The target is a DUF4142 domain-containing protein from Candidatus Kryptonia.

Target sequence: MKHLKKRIILFLLLPSILLSQSLKDYFDEFEGYCRNVRGYAGALIAEVRRENIVIPDVAKIYAEKVGNSLKDAKQSYEKIKKSLKKGQFELVKGNIAYLDDYCKRAELHYKNLIDEINKSNPKPERVKEFSTAIYNEFKRASNEARLIKEKLGIK

Starting minibinder sequence: EESEGESEEERRFRAFLRKAQFIASLAVVVHRILFERSGDDDDDDDDDDFLEAFEEALDKLDAIISELGDDEFNDDGKAAVIARFRRAIA

In silico complex, binder last:
Amino acid sequence: MKHLKKRIILFLLLPSILLSQSLKDYFDEFEGYCRNVRGYAGALIAEVRRENIVIPDVAKIYAEKVGNSLKDAKQSYEKIKKSLKKGQFELVKGNIAYLDDYCKRAELHYKNLIDEINKSNPKPERVKEFSTAIYNEFKRASNEARLIKEKLGIK
Amino acid sequence: EESEGESEEERRFRAFLRKAQFIASLAVVVHRILFERSGDDDDDDDDDDFLEAFEEALDKLDAIISELGDDEFNDDGKAAVIARFRRAIA
Repeated sequence: MKHLKKRIILFLLLPSILLSQSLKDYFDEFEGYCRNVRGYAGALIAEVRRENIVIPDVAKIYAEKVGNSLKDAKQSYEKIKKSLKKGQFELVKGNIAYLDDYCKRAELHYKNLIDEINKSNPKPERVKEFSTAIYNEFKRASNEARLIKEKLGIK
Repeated sequence: EESEGESEEERRFRAFLRKAQFIASLAVVVHRILFERSGDDDDDDDDDDFLEAFEEALDKLDAIISELGDDEFNDDGKAAVIARFRRAIA
């Protein structure tokens, strides 16, 4: 009885914990990380506009947080894609294509941002340009995720 | 060449960076607060009125944090700063 009871409890807890993650939870995570990307990119824009110079150590603080948020967003987005059923994917495949593109362009802008910050004389206008591009790509990504949720009836 | 860490100027620079790290850790919270208050998503005016408001909000945050001692750059300090920030923009 005690041994069987332990096996039943373990059997029920492990699958139930894995199955408790839902598509809605992955969207909530992704949208939260999109807000983080925009918040840190926006803070870097504000820092550069206000100072009209690039303070490398400060810019690196924000850029590291942008990069970490981009990584987290990508991981959550991959969970969303893996969780879509075939019929759901067919319904939203156009939106997925846009989201894939926004994420890819944001990564390119991030590489350019890091390259600029690491120069001996970083240009404020270039740091602002790349940070703004990241901000806008993830504004579009967040909007696309909302459209996918609407099409799938997730609220 | 990097000088090693014991001059008064180096201590002031480390304190400056510690403050910058603390502000950065709150920047996303401030962005979220302002975004929620705007009610709608920004349109395609990418660096316009919202980002100006965000810059002003970060200035307020900096002023609040400047009243803190370095020993307050922790989770309790973050909560206190956010509470003061919300009251300041209410």

All structures and binding outcomes here are computed predictions, not measurements.

With E55K, the binder likely ranks far below the starting design. In helix 1 and helix 2 it has its two main binding segments, and E55, on helix 2, rests against target A46. The variant has no reliable pose, but target R49 and R50 lie nearby and plausibly repel a lysine. The starting sequence remains the working design.

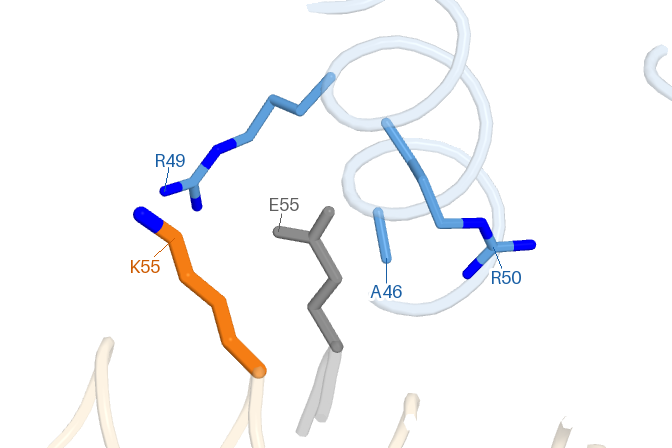
E55K overlaid on the earlier pose near target A46, R49 and R50, with the old side chain gray, the new one orange and target residues blue. These views use one predicted model apiece and draw its polar contacts as dashes; the description keeps to bonds found in a majority of the models.

Consider A24L, which sharply lowers the predicted affinity. The binder's A24, on helix 1, fits against target Y62 and K65. With leucine there, the model cannot settle on a complex, suggesting too little room for the larger side chain. The mutation is dropped.

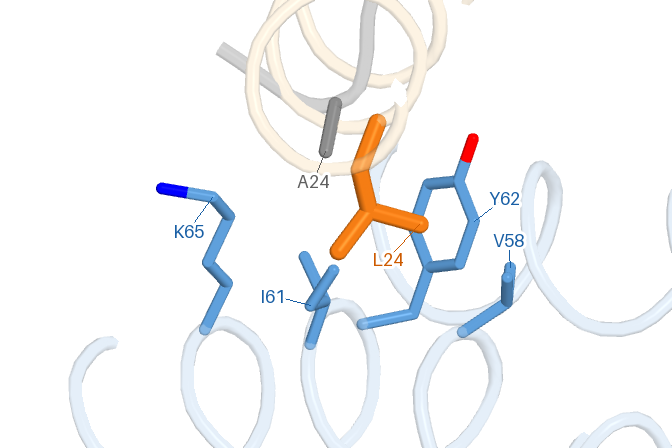
A24L overlaid on the earlier pose near target Y62 and K65.

Swapped into the working design, A24Q/F35R/F50L/E55K severely impairs modelled binding and is discarded. Binder F35 and F50 only graze target R38 and Y135, while A24 and E55 make firmer contacts. The variant's placement is uncertain. E55K is already damaging alone, so this says little about the other mutations.

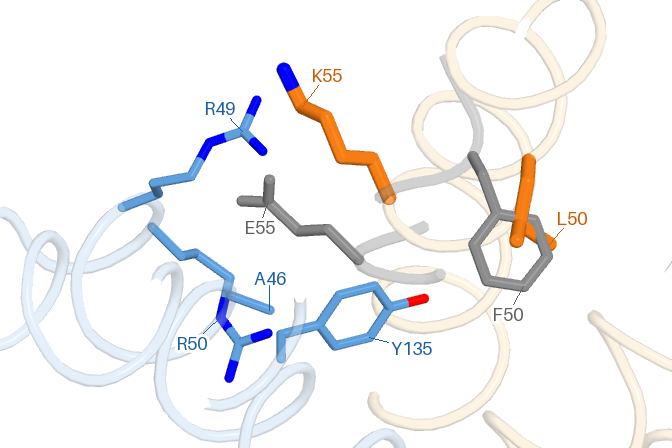
E55K and F50L overlaid on the earlier pose near target A46, R49, R50 and Y135.

After F54N, the binder is expected to hold the target far more loosely, and no dependable pose emerges. F54, on helix 2, lies over target G42 and A43. Such small residues leave a shallow nonpolar surface that a ring can cover and a short, polar asparagine probably cannot. Phenylalanine stays.

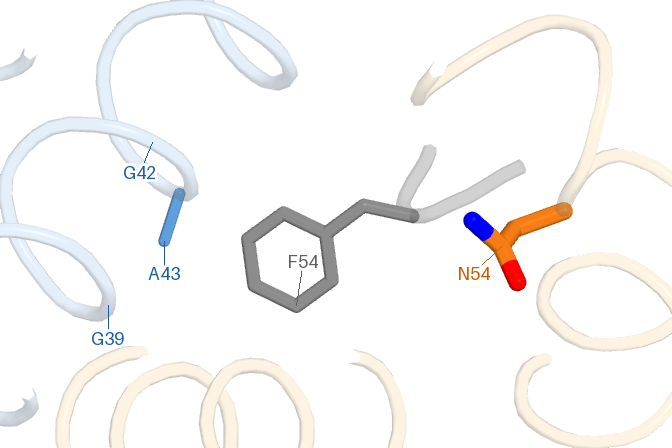
F54N overlaid on the earlier pose near target G39, G42 and A43.

For Q21F, predicted binding is lower, so glutamine is retained. Both side chains lean on target I61 from helix 1, and binder F16 even gains contact with target I55. The contacts do not explain the loss.

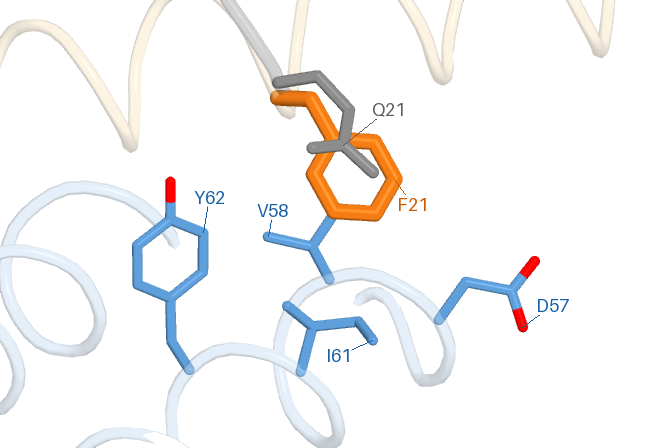
Q21F near target I61 and Y62, with the old binder overlaid on the new pose.

Applied to this binder, F35V/F54K/D59E/N74D is predicted to be highly detrimental and is set aside. It alters binder F35 at the edge of the interface, D59, which pairs with target R50, and the non-contacting loop residue N74. It also puts a charge where F54 covers target G42 and A43. That is a plausible culprit, but the pose is unresolved and no mutation is isolated.

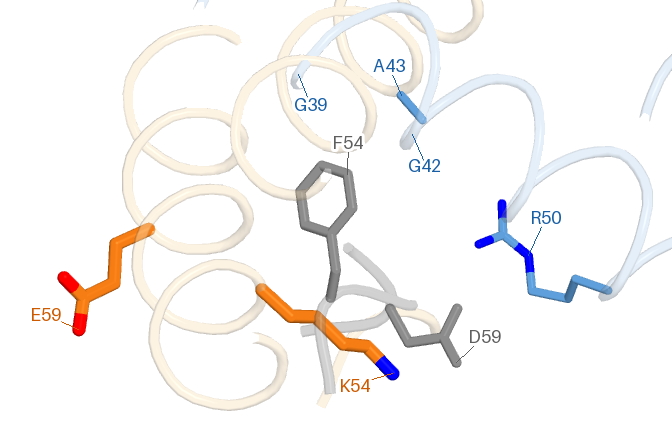
F54K and D59E overlaid on the earlier pose near target G42, A43 and R50.

With F13Y, the binder likely ranks above the working design. The ring on helix 1 still lies against target D57, and its new hydroxyl allows a hydrogen bond to that residue. Giving the carboxylate a polar partner without losing the packing probably accounts for the gain. F13Y joins the working design.

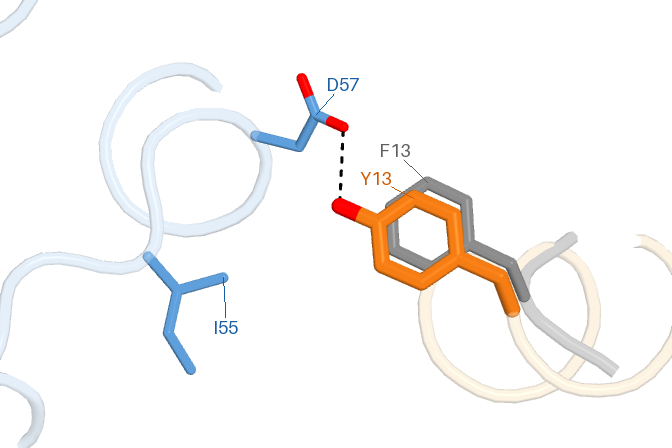
F13Y beside target I55 and D57.

Consider D48Y, which leaves the predicted affinity about the same. In the working design, D48 on helix 2 forms a salt bridge with target R49, whereas tyrosine finds no lasting contact. This bridge appears dispensable, but the mutation brings no benefit and is not kept.

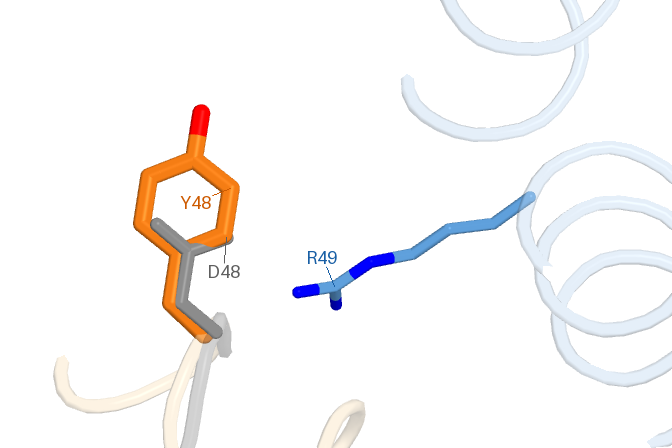
D48Y beside target R49.

Swapped into the working design, L17I/F35R/L51R/F54R greatly weakens computed binding and is rejected. Binder L17 had contacted target D57, L51 had met Y135, and F54 had covered G42 and A43. No credible pose remains. Adding arginines in place of nonpolar residues, opposite an arginine-rich helix, is likely unfavorable, though the blame cannot be divided.

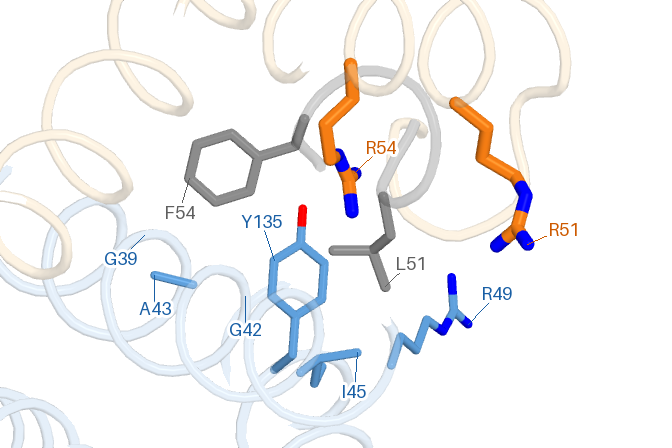
F54R and L51R overlaid on the earlier pose near target G42, A43, R49 and Y135.

After Y13L/Q21K/I23V/F54L, the modelled hold on the target is much looser, so the working design stands. Binder Q21 and I23 make only glancing contacts beforehand. The variant also removes Y13's hydrogen bond to target D57 and F54's ring over target G42 and A43. Either loss could matter, and the model offers no trustworthy complex to inspect.

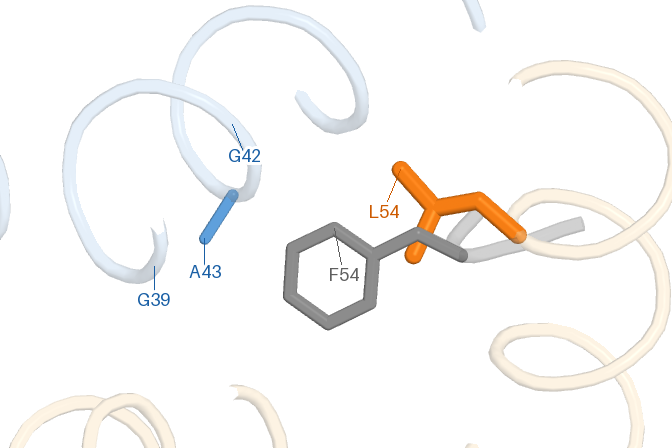
F54L overlaid on the earlier pose near target G39, G42 and A43.

For I23R, predicted binding is higher, and the mutation is carried forward. Isoleucine on helix 1 only brushes target Y62. The longer arginine hydrogen-bonds to it and forms a salt bridge with target E47, which seems to outweigh the like charge of nearby target R50. Elsewhere, binder D62 gains a salt bridge to R50, and binder V28 loses contact with target G39.

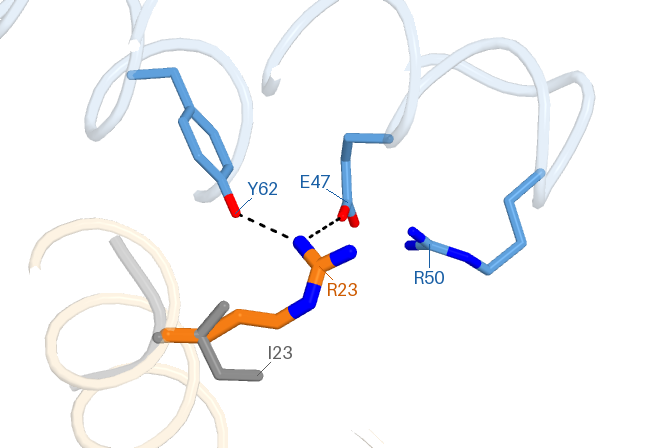
I23R beside target E47, R50 and Y62.

Applied to this binder, E55N is predicted to be neutral and is not adopted. Asparagine keeps the contact with target A46 but gives up the packing and salt bridge that glutamate now makes with target R49. Binder L51 and L58 add packing on target I45 and A46. Set beside E55K, this suggests that avoiding a positive charge here matters more than having a negative one.

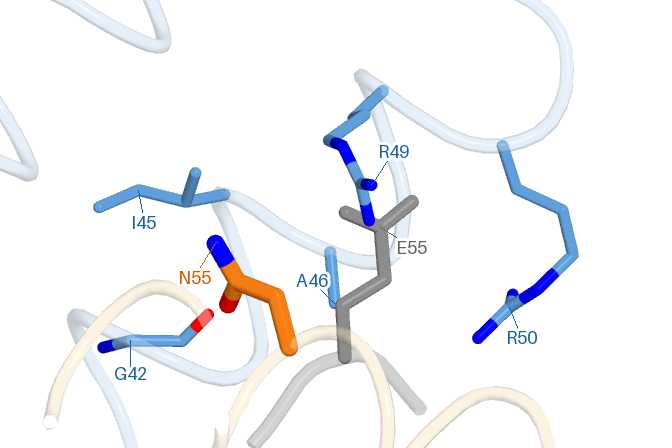
E55N beside target A46, R49 and R50.

With D59L, the binder likely ranks alongside the working design, which keeps its aspartate. The salt bridge from helix 2 to target R50 shrinks to a marginal touch. Binder D62 also pairs with R50 in the working design, perhaps making D59 redundant.

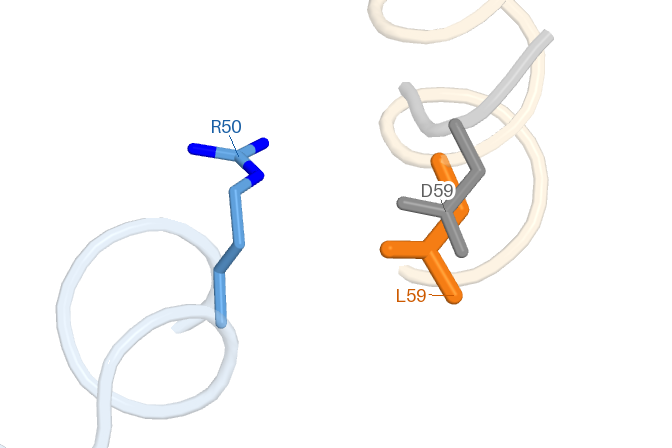
D59L beside target R50.

Consider F73L, which raises the predicted affinity and enters the working design. Neither residue at this loop position makes steady contact with the target. Binder A27 gains packing on target Y40 and binder D59 a salt bridge to target R49, while binder R23 loses its hydrogen bond to target Y62. Any effect is presumably indirect, and the contacts leave its cause unclear.

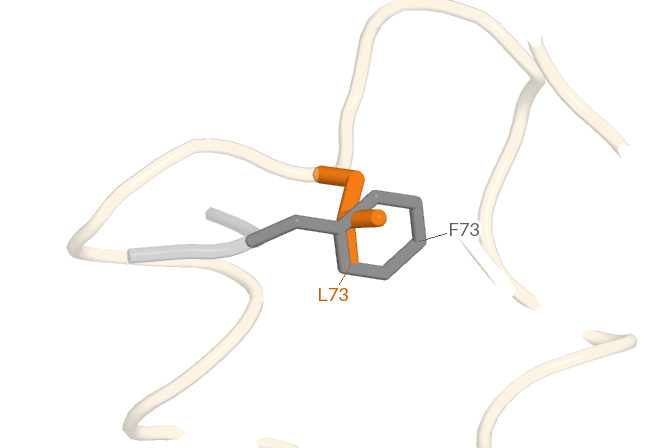
F73L, with no target residue close enough to draw.

Swapped into the working design, R23F strongly impairs predicted binding, so arginine stays. Phenylalanine packs against target A43 and Y62 but cannot form the salt bridge to target E47. Other contacts shift, and binder A27 leaves target Y40. Since arginine also outperforms isoleucine here, charge pairing seems worth more than nonpolar bulk.

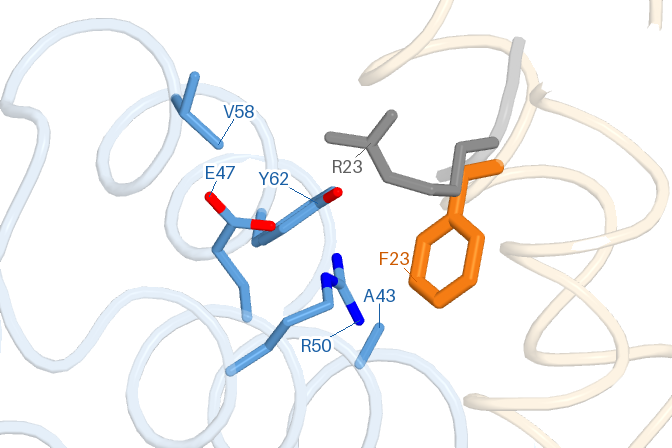
R23F beside target A43, E47 and Y62.

After F35L, the binder is expected to hold on about as tightly as the working design, and the mutation is left out. Leucine on helix 1 packs against the target's R35, which phenylalanine only skims. Target K139 trades a backbone hydrogen bond with binder D43 for a salt bridge with binder D47, and binder D59 loses its bridge to target R49. The gains and losses may simply cancel.

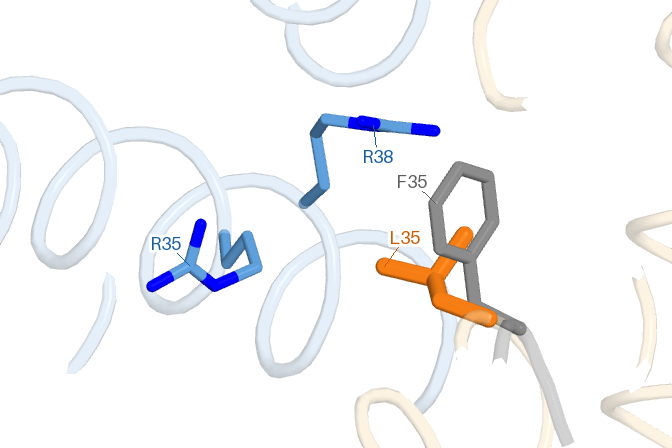
F35L beside target R35 and R38.

For A27F, computed binding is far lower, and alanine is kept. A27 on helix 1 sits against target Y40, whereas the ring lands on target A43. Despite some new packing from helix 2, binder H31 loses its hydrogen bond to target Y135, and binder A20 and L51 lose contact with target V58 and Y135, respectively. The extra bulk probably pushes the helices out of position.

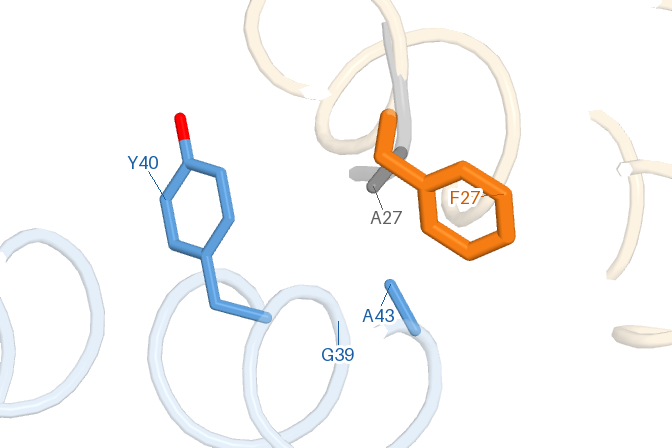
A27F beside target G39, Y40 and A43.

Applied to this binder, Q21A/D43W/D45I/F50Y is predicted to be beneficial, and the whole set is kept. Binder A21 still meets target I61, and W43 preserves the loop's backbone hydrogen bond to target K139. Binder position 45 moves from target K139 to Y135, whose ring suits a nonpolar isoleucine, while binder Y50 has no stable contact. Binder H31 also gains packing on Y135 as L51 shifts away. Better coverage of Y135 may help, but no single mutation can be credited.

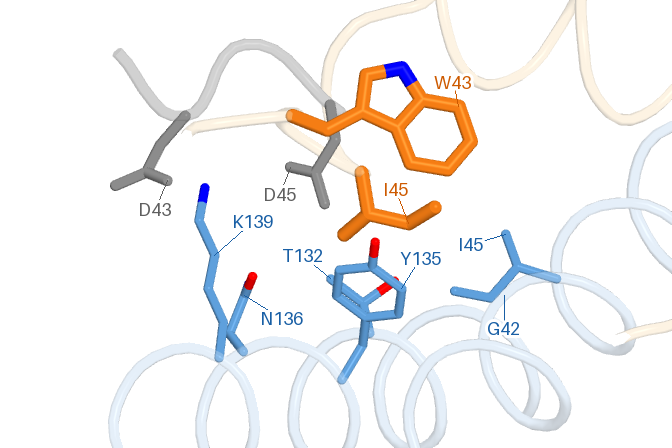
D45I and D43W near target Y135 and K139, with the old binder overlaid on the new pose.

This variant is the best design overall, with a confidently modelled interface and far better predicted binding than the start. It carries F13Y/Q21A/I23R/D43W/D45I/F50Y/F73L.

Final sequence: EESEGESEEERRYRAFLRKAAFRASLAVVVHRILFERSGDDDWDIDDDDYLEAFEEALDKLDAIISELGDDELNDDGKAAVIARFRRAIA

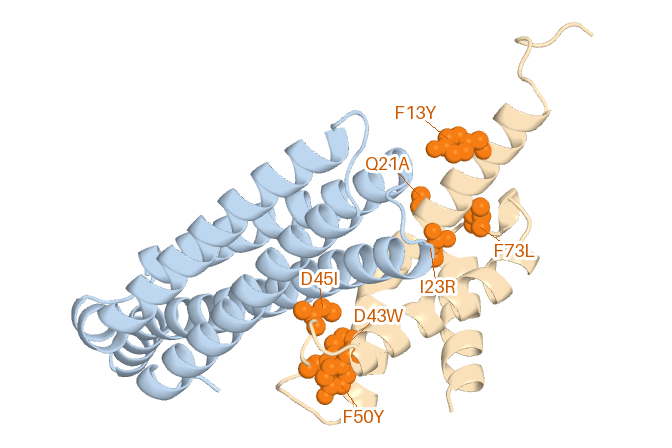
The final complex, with the target pale blue, the binder pale orange and side chains that differ from the start as orange spheres.

The predictions favor two binder helices fitted closely to the target. On helix 1, they favor tyrosine at 13 to hydrogen-bond with target D57, arginine at 23 to pair with target E47, and alanine at 24 and 27 against target Y62, K65 and Y40. On helix 2, they favor phenylalanine at 54 over target G42 and A43. Binder F16, L17, V28, L51 and L58 supply further packing, and binder H31 and I45 meet target Y135, though none of these is tested alone.

Opposite target R49 and R50, the modelled interface uses acidic residues at binder 48, 55, 59 and 62. The first three each tolerate an uncharged replacement, so these bridges look individually optional. The predictions argue against lysine at binder 55, bulk at 24 or 27, phenylalanine at 21 or 23, and a small polar residue at 54.